An arginine in a loop near the target's C-terminus is the landmark of this site, with the antibody's light chain gathered around it and two aspartates pairing with its charge. The target is DNA polymerase II from Serratia, possibly just one domain of it, and the binder is an antibody Fv.

Target: MSFNLANKTKEEMDKIYVDKEAAGVAFKERYYQPVIAEQVAASQPPHLQDYFFERLKVHRAYSKTLGRIAPPQEERK

Starting design: VH: EVQLVQSGAEVKKPGDSLKISCKGSGYDITKYNMGWVRQKPGKGLEWMGIIIPLQKDERYSPSSLGQVSISVDKSISTAYLQWSSLKASDTAMYYCARGNKELASYGQLGLLAYWGQGTLVTVSS VL: QSVLTQPPSVSAAPGQKVTISCSGSNSDFGRGGVSWYQQLPETAPKLLIYENNKRPSGIPDRFSGSKSGTSATLGITGLQTGDEADYYCGTWDNLPDGQVFGTGTKVTVL

Folding the sequences together gives this model.
Amino acid sequence: MSFNLANKTKEEMDKIYVDKEAAGVAFKERYYQPVIAEQVAASQPPHLQDYFFERLKVHRAYSKTLGRIAPPQEERK
Amino acid sequence: EVQLVQSGAEVKKPGDSLKISCKGSGYDITKYNMGWVRQKPGKGLEWMGIIIPLQKDERYSPSSLGQVSISVDKSISTAYLQWSSLKASDTAMYYCARGNKELASYGQLGLLAYWGQGTLVTVSS
Amino acid sequence: QSVLTQPPSVSAAPGQKVTISCSGSNSDFGRGGVSWYQQLPETAPKLLIYENNKRPSGIPDRFSGSKSGTSATLGITGLQTGDEADYYCGTWDNLPDGQVFGTGTKVTVL
């Protein structure tokens, strides 16, 4: 799989980064890490904040298909 | 003072549509999550879903998904719970309830700090 | 999974202490914090405890909460006749990704 982003427009690159940030929020949510989605959205380009939330819905839906997991930081006895 | 005032009791027949309301005052309804909880006669509390205006998102319990719709009309500070076709099993008290914080951490999205007085919906043949 | 078990009822005399358990079956029980709600007869529920052990303004300190592992506990000391109500625990559950309430506990003051 190629991950070369060198030939993409700035807008395409910005959308890729916004999508990755949305995936990061869904990951933190699945692993019970503290996260406030609106704060992450506020750090995105303003014209892409709606796109962030649309991608977040997709990543959250995917997370639900993966089943229940143990929290990332299990307590020691 | 935060207040949630719900629409009055309803007596309906199976197959009827219905839209019940929850008017919020003393705060900006667009900044806080609004949840809906039902309580069937003699039973416990059952979470139905939540609308998250700041995320432009709604979540439904498995039993509510596809059965009801949750929405907000920002212009009149009112949340709604709506059925297209009621069933006798929809007979219950319905509560709206608001979260404690504008920006809640993910695991705190469902905290219900302020409650409406309830709307009794009776669906009978 | 999305089942929070509570005893159906507890009872004690005025002035006594009662405790109400809330048990989850999953290792991730209560990771977003456990809340407790009081429902007096013929009224809407009221928040008593949030984030395991915090009281909202106006809730007396004779109401207390704790969480350990897959279990949470509500304590009521100095039991009063006005405490006769149904009590529910609640927490966010990542699967199905929503709020879950416990089965409810009726407190009776003898």
């Amino acid at each position: 799989m190629s991950f070369n982003l060198a030939n993409k427009t700035k807008e395409e690159m910005d959308k890729i980064y916004v999508d990755k940030e949305a995936a990061g929020v869904a990951f933190k949510e699945r692993y019970y890490q503290p996260v406030i989605a609106e704060q992450v959205a506020a750090s995105q380009p303003p014209h892409l904040q709606d796109y962030f939330f649309e991608r977040l819905k997709v990543h959250r839906a995917y997370s639900k298909t993966l089943g229940r997991i143990a929290p990332p930081q299990e307590e020691r006895k | 003072e935060v207040q949630l005032v719900q629409s009055g009791a309803e007596v309906k027949k199976p197959g009827d549509s219905l839209k019940i309301s929850c008017k919020g005052s003393g705060y900006d309804i667009t900044k806080y999550n609004m949840g809906w909880v039902r309580q069937k006669p003699g039973k416990g509390l059952e979470w139905m879903g939540i609308i998250i205006p700041l995320q432009k998102d709604e979540r439904y319990s498995p039993s509510s998904l596809g059965q009801v719709s949750i929405s907000v009309d920002k212009s009149i500070s009112t949340a709604y719970l709506q059925w297209s076709s009621l069933k006798a099993s929809d007979t219950a008290m319905y509560y709206c309830a608001r979260g404690n914080k504008e920006l809640a951490s993910y695991g705190q999205l469902g905290l219900l700090a302020y409650w409406g007085q309830g709307t009794l919906v009776t669906v009978s043949s | 999974q999305s089942v929070l078990t509570q005893p159906p009822s507890v009872s004690a005399a005025p002035g006594q202490k009662v405790t109400i358990s809330c048990s989850g079956s999953n290792s991730d029980f209560g990771r977003g914090g456990v809340s407790w709600y009081q429902q007096l007869p013929e009224t809407a529920p009221k928040l008593l405890i949030y984030e395991n052990n915090k009281r909202p303004s106006g809730i007396p300190d004779r109401f207390s909460g704790s969480k350990s592992g897959t279990s949470a506990t509500l304590g009521i000391t100095g039991l009063q006749t006005g405490d006769e109500a149904d009590y529910y625990c609640g927490t966010w559950d990542n699967l199905p990704d929503g709020q879950v309430f416990g089965t409810g506990t009726k407190v009776t003051v003898l």

All structures and binding outcomes here are computed predictions, not measurements. H: and L: mark the binder's heavy and light chains, each numbered sequentially, while target residues, like that arginine, R68, have no prefix. Each trial is compared with the best design so far, called the reference.

## Trial 1: Removing a hydroxyl

H:Y106, in CDR-H3, rests against E29. True or false: with Y to F at position H:106, the variant is predicted to bind less tightly than the reference.

Result: True. The model also cannot place it reliably. The hydroxyl may help in these surroundings, though the contacts do not show how.

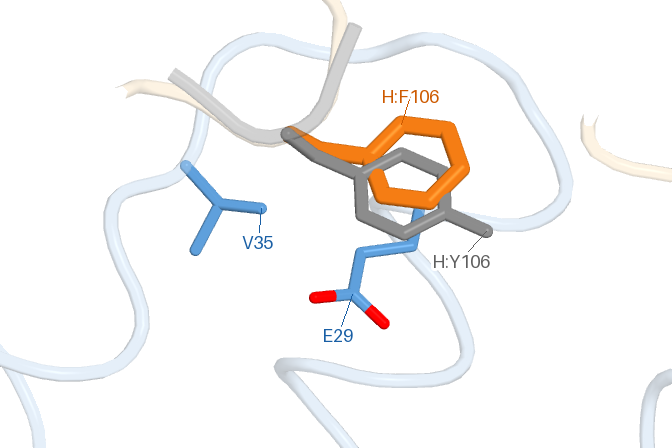
Y to F at H:106 near E29 and V35, with old side chains gray, new ones orange and target residues blue. In every panel, a dashed line is a polar contact in that particular model; the text follows the consensus of the predictions, so the two can differ.

## Trial 2: Acid to amide

H:D57, in CDR-H2, lies against K57 and forms a salt bridge with R60. True or false: D to N at position H:57 would cost predicted binding.

Result: True, a great deal, and no dependable pose emerges. Asparagine keeps the shape but drops the charge, which probably matters between these basic residues.

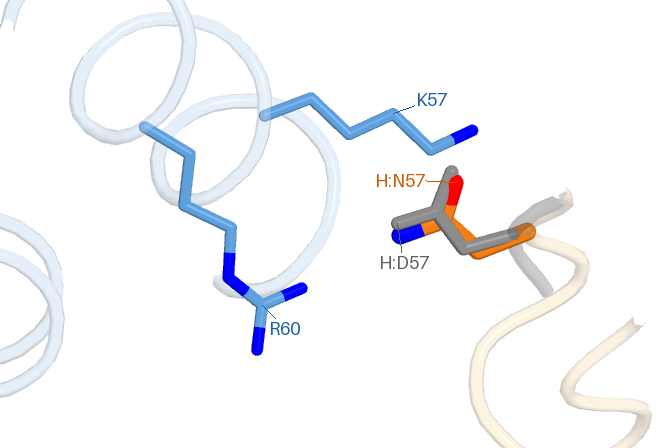
D to N at H:57, overlaid on the reference pose, with K57 and R60.

## Trial 3: A larger ring

Is the modelled interaction likely to be reinforced by Y to W at position H:106, the tyrosine beside E29?

Result: No, it is likely undermined severely, and the pose is uncertain. The double ring may be too bulky here.

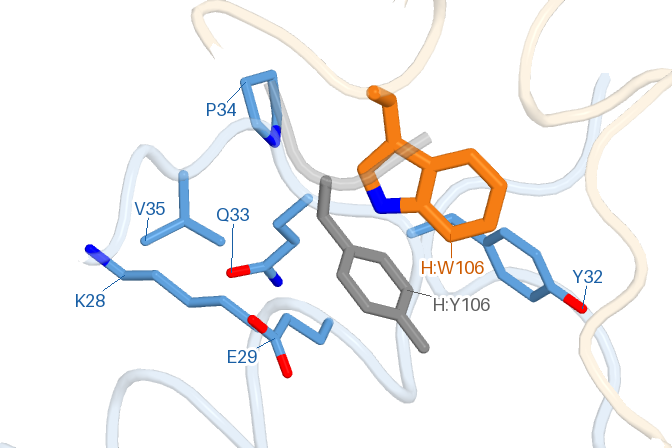
Y to W at H:106, overlaid on the reference pose, with K28, E29 and Y32 through V35.

## Trial 4: A shorter polar side chain

L:R31, in CDR-L1, leans on Y32. True or false: R to N at position L:31 gives a variant predicted to bind less tightly.

Result: False; predicted binding is roughly equal, and the reference stays. Asparagine still touches Y32 and hydrogen-bonds to its backbone. Elsewhere, H:K56 settles against D50 and H:L103 against I36, but L:D28 loses its salt bridge with R68. These gains and losses may cancel.

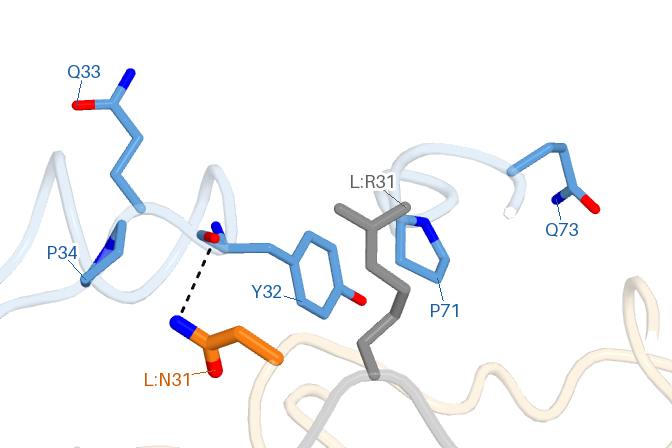
R to N at L:31, with Y32, Q33, P34, P71 and Q73.

## Trial 5: Two charges and an isomer

H:L54 touches E38. In CDR-L3, L:N94 contacts Y32 and hydrogen-bonds to the E29 backbone, while L:L95 lies along G67 and R68, its backbone bonded to R68. True or false: L to I at position H:54, N to K at L:94 and L to E at L:95 would together cost predicted binding.

Result: True, the loss is large, with no trustworthy pose. Giving up the leucine's nonpolar packing at L:95 could contribute, but the three effects cannot be separated.

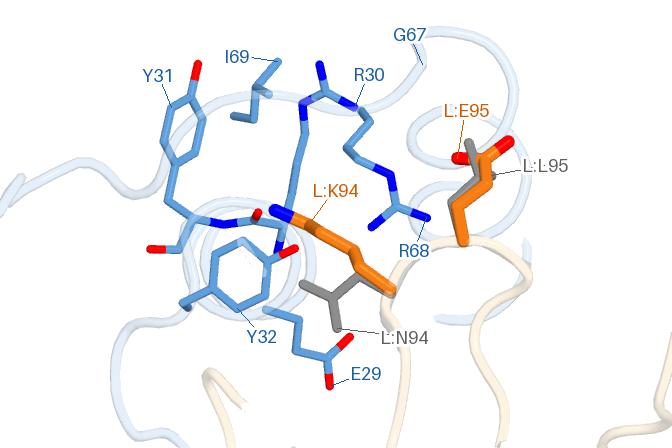
N to K at L:94 and L to E at L:95, overlaid on the reference pose, with E29 through Y32 and G67 through I69.

## Trial 6: Aspartate to tryptophan

L:D97 sits against K64. Is the modelled interaction likely to be reinforced by D to W at position L:97?

Result: No, it is likely much weakened, and the model finds no convincing arrangement. A small acid probably suits the neighboring lysine better than a bulky neutral ring.

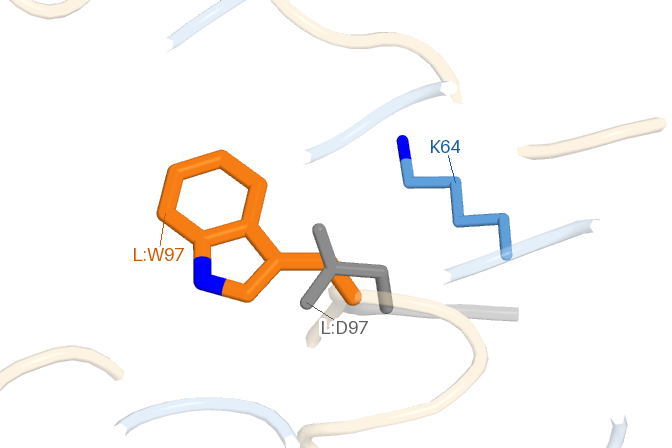
D to W at L:97, overlaid on the reference pose, with K64.

## Trial 7: An aromatic in CDR-H2

H:L54 nestles against E38. True or false: with L to Y at position H:54, the variant is predicted to bind less tightly.

Result: True, and its placement is doubtful. A rigid ring may fit less well than leucine along the glutamate's side chain.

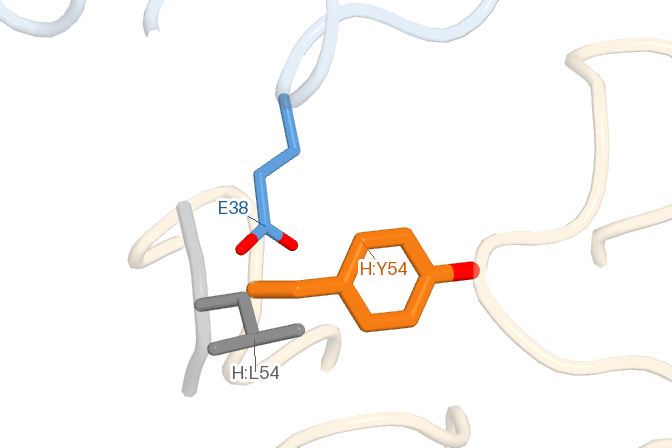
L to Y at H:54, with E38.

## Trial 8: Both third loops

H:S105 only grazes V35 and I36, H:Y106 touches E29, and L:N94 meets Y32 and the E29 backbone. True or false: S to W at position H:105, Y to F at H:106 and N to R at L:94 would together cost predicted binding.

Result: False; predicted binding improves, and all three enter the reference. H:W105 covers Y32, Q33 and P34, H:F106 contacts E29 and Y32, and H:L103 now reaches I36. L:R94 hydrogen-bonds to the backbone of S63, L66 and G67, while lying against R30 despite their like charges.

The added packing and hydrogen bonds plausibly explain the gain, though no single mutation can claim it. H:F106 alone was unfavorable, so it either depends on its new neighbors or is outweighed by them.

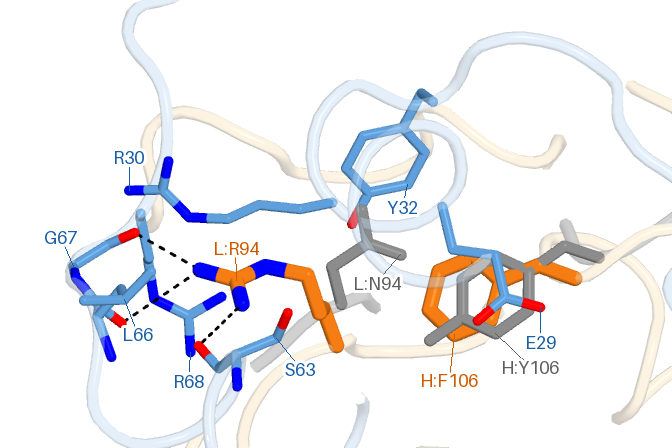
N to R at L:94 and Y to F at H:106, with E29, R30, Y32, S63 and L66 through R68.

## Trial 9: Proline in CDR-H3

H:F106 now lies against E29 and Y32. Is the modelled interaction likely to be reinforced by F to P at position H:106?

Result: No, it is likely undermined. Proline loses both contacts and merely brushes Q33. It probably lacks the reach, and may also constrain the loop.

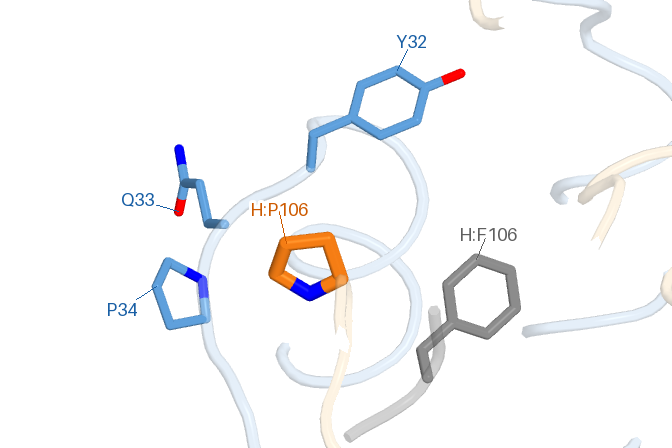
F to P at H:106, the reference overlaid on the new pose, with Y32, Q33 and P34.

## Trial 10: Three loops' worth of neighbors

H:L54 contacts E38, H:R59 sits near the like-charged R60, and L:S27 skims R68, I69 and P71. True or false: combining L to V at position H:54, R to K at H:59 and S to D at L:27 gives a variant predicted to bind less tightly.

Result: True, far less tightly, and without a reliable pose. Valine shortens the reach toward E38 and lysine keeps the positive charge near R60, but the cause remains unresolved.

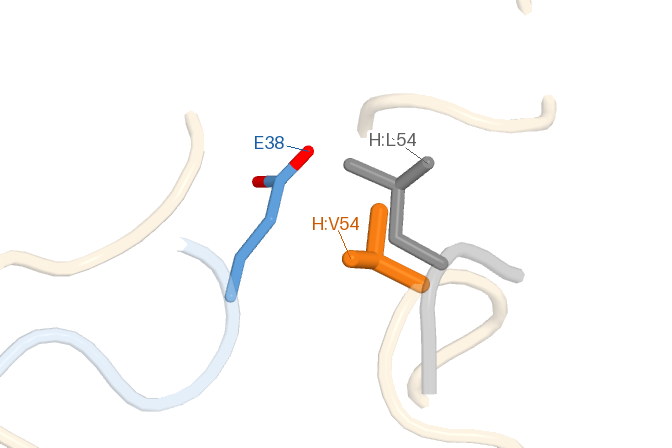
L to V at H:54, with E38.

## Trial 11: Three nonpolar replacements

H:L103 touches I36 and E38, H:F106 touches E29 and Y32, and L:R31 touches Y32 and P72. True or false: L to F at position H:103, F to I at H:106 and R to I at L:31 would together cost predicted binding.

Result: True, heavily. H:F103 keeps only E38, H:I106 keeps only E29, and L:I31 holds Y32 while trading P72 for P71. L:R94 also loses contact with R30 and its bond to the G67 backbone. The damage seems spread across both chains.

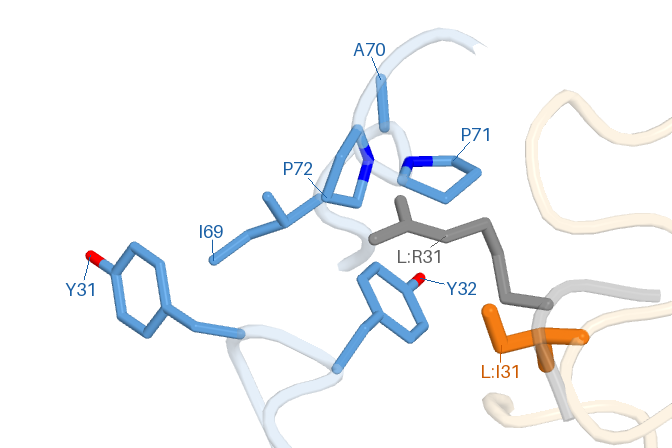
R to I at L:31, with Y31, Y32 and I69 through P72.

## Trial 12: Alanine to valine

H:A104 makes no lasting contact with the target. Is the modelled interaction likely to be reinforced by A to V at position H:104?

Result: Yes, likely reinforced, and the valine joins the reference. It just brushes I36, which hardly explains the gain. Its branched side chain might steady the loop.

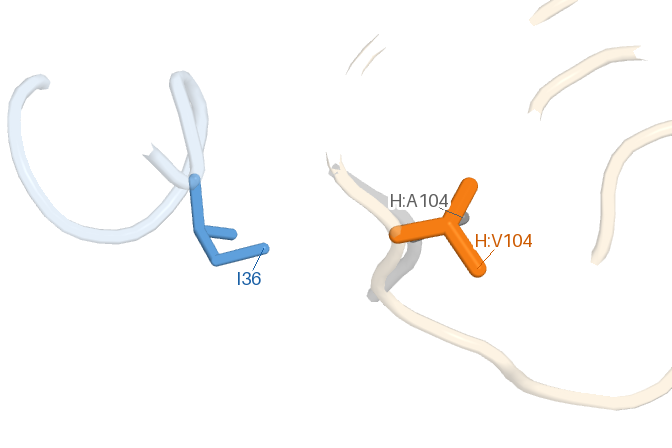
A to V at H:104, with I36.

## Trial 13: Moving glutamines

H:L54 contacts E38, H:Q55 hydrogen-bonds to E38 and R60 and rests on F53, and H:W105 covers Y32 and P34. True or false: with L to Q at position H:54, Q to L at H:55 and W to Q at H:105, the variant is predicted to bind less tightly.

Result: True, by a wide margin, and the pose is unsettled. Leucine cannot make glutamine's side-chain hydrogen bonds, and the tryptophan's broad face is gone. Any of the three changes could contribute.

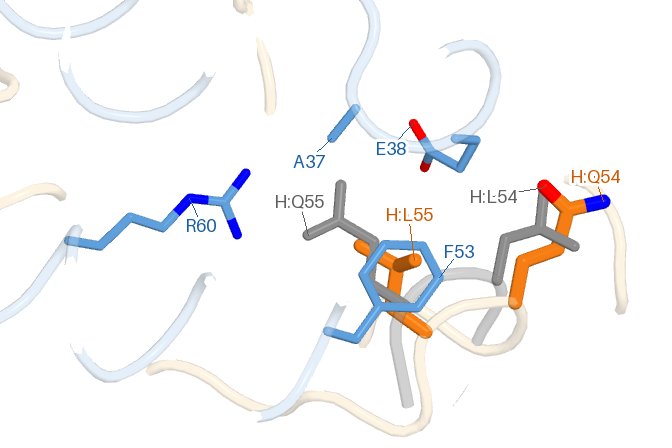
L to Q at H:54 and Q to L at H:55, overlaid on the reference pose, with A37, E38, F53 and R60.

## Trial 14: Serine to methionine

L:S27 makes only glancing contact with R68, I69 and P71. True or false: S to M at position L:27 would cost predicted binding.

Result: False; predicted binding rises, and this becomes the reference. Methionine lies along R68, I69 and A70, its flexible nonpolar chain probably filling space that serine leaves open. L:R31 gains a hydrogen bond to the Y31 backbone and L:R94 a backbone bond with Y32, while L:D28 loses a hydrogen bond to Y32 and L:R31 leaves P72.

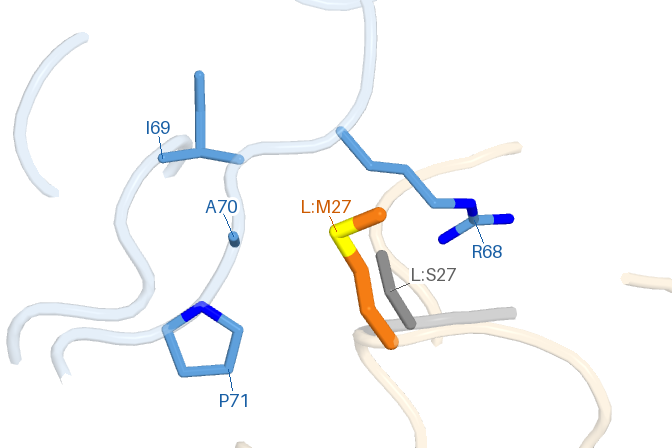
S to M at L:27, with R68 through P71.

## Trial 15: Two rings and an isomer

H:L54 touches E38, H:V104 grazes I36 and E38, and L:L95 lies against K64 and R68, its backbone bonded to R68. Is the modelled interaction likely to be reinforced by L to I at position H:54, V to F at H:104 and L to Y at L:95 together?

Result: No, it is likely undermined badly, with no credible pose. The rings may crowd the interface, but H:I54 also appeared in trial 5, so it is a suspect too.

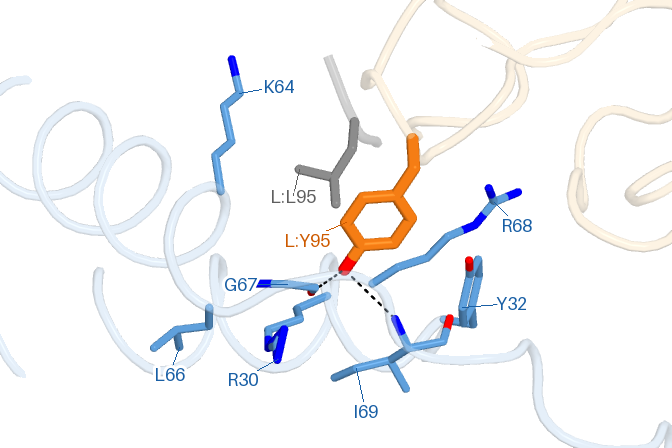
L to Y at L:95, with R30, Y32, K64 and L66 through I69.

## What the target wants

The best design comes from trial 14 and carries H:V104, H:W105, H:F106, L:M27 and L:R94. It is predicted to bind far better than the start, with moderate confidence in its interface.

Final design: VH: EVQLVQSGAEVKKPGDSLKISCKGSGYDITKYNMGWVRQKPGKGLEWMGIIIPLQKDERYSPSSLGQVSISVDKSISTAYLQWSSLKASDTAMYYCARGNKELVWFGQLGLLAYWGQGTLVTVSS VL: QSVLTQPPSVSAAPGQKVTISCSGSNMDFGRGGVSWYQQLPETAPKLLIYENNKRPSGIPDRFSGSKSGTSATLGITGLQTGDEADYYCGTWDRLPDGQVFGTGTKVTVL

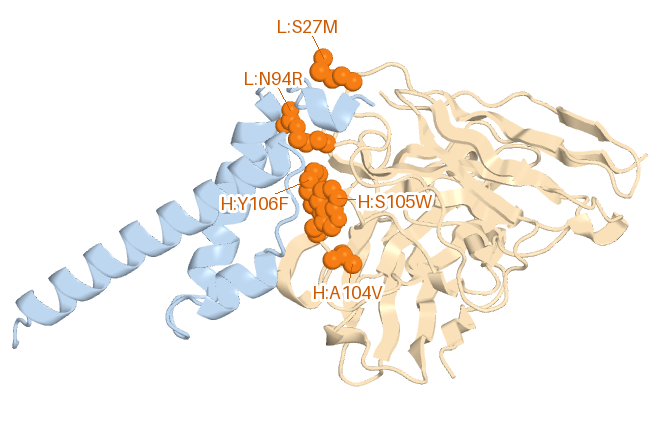
The whole final complex, with the target pale blue, the binder pale orange and side chains that differ from the start as orange spheres.

Around R68, the predictions favor flexible nonpolar packing from L:M27, alongside L:L95 and the salt bridges of L:D28 and L:D93. Around Y32, they favor aromatic H:W105 and H:F106 with L:R94 reaching the target's backbone, a set supported only as a group. Valine is preferred to alanine at H:104, and L:31 tolerates asparagine in the starting design.

On the basic face, the predictions favor aspartate at H:57, by K57 and R60, and at L:97, by K64. H:Q55 links E38 to R60, and H:K56 pairs with D50. Leucine looks safest at H:54, since every variant replacing it fared worse, although only tyrosine was tried alone. The changes to avoid are neutralizing H:D57, putting tryptophan at L:97, and putting tryptophan or proline at H:106.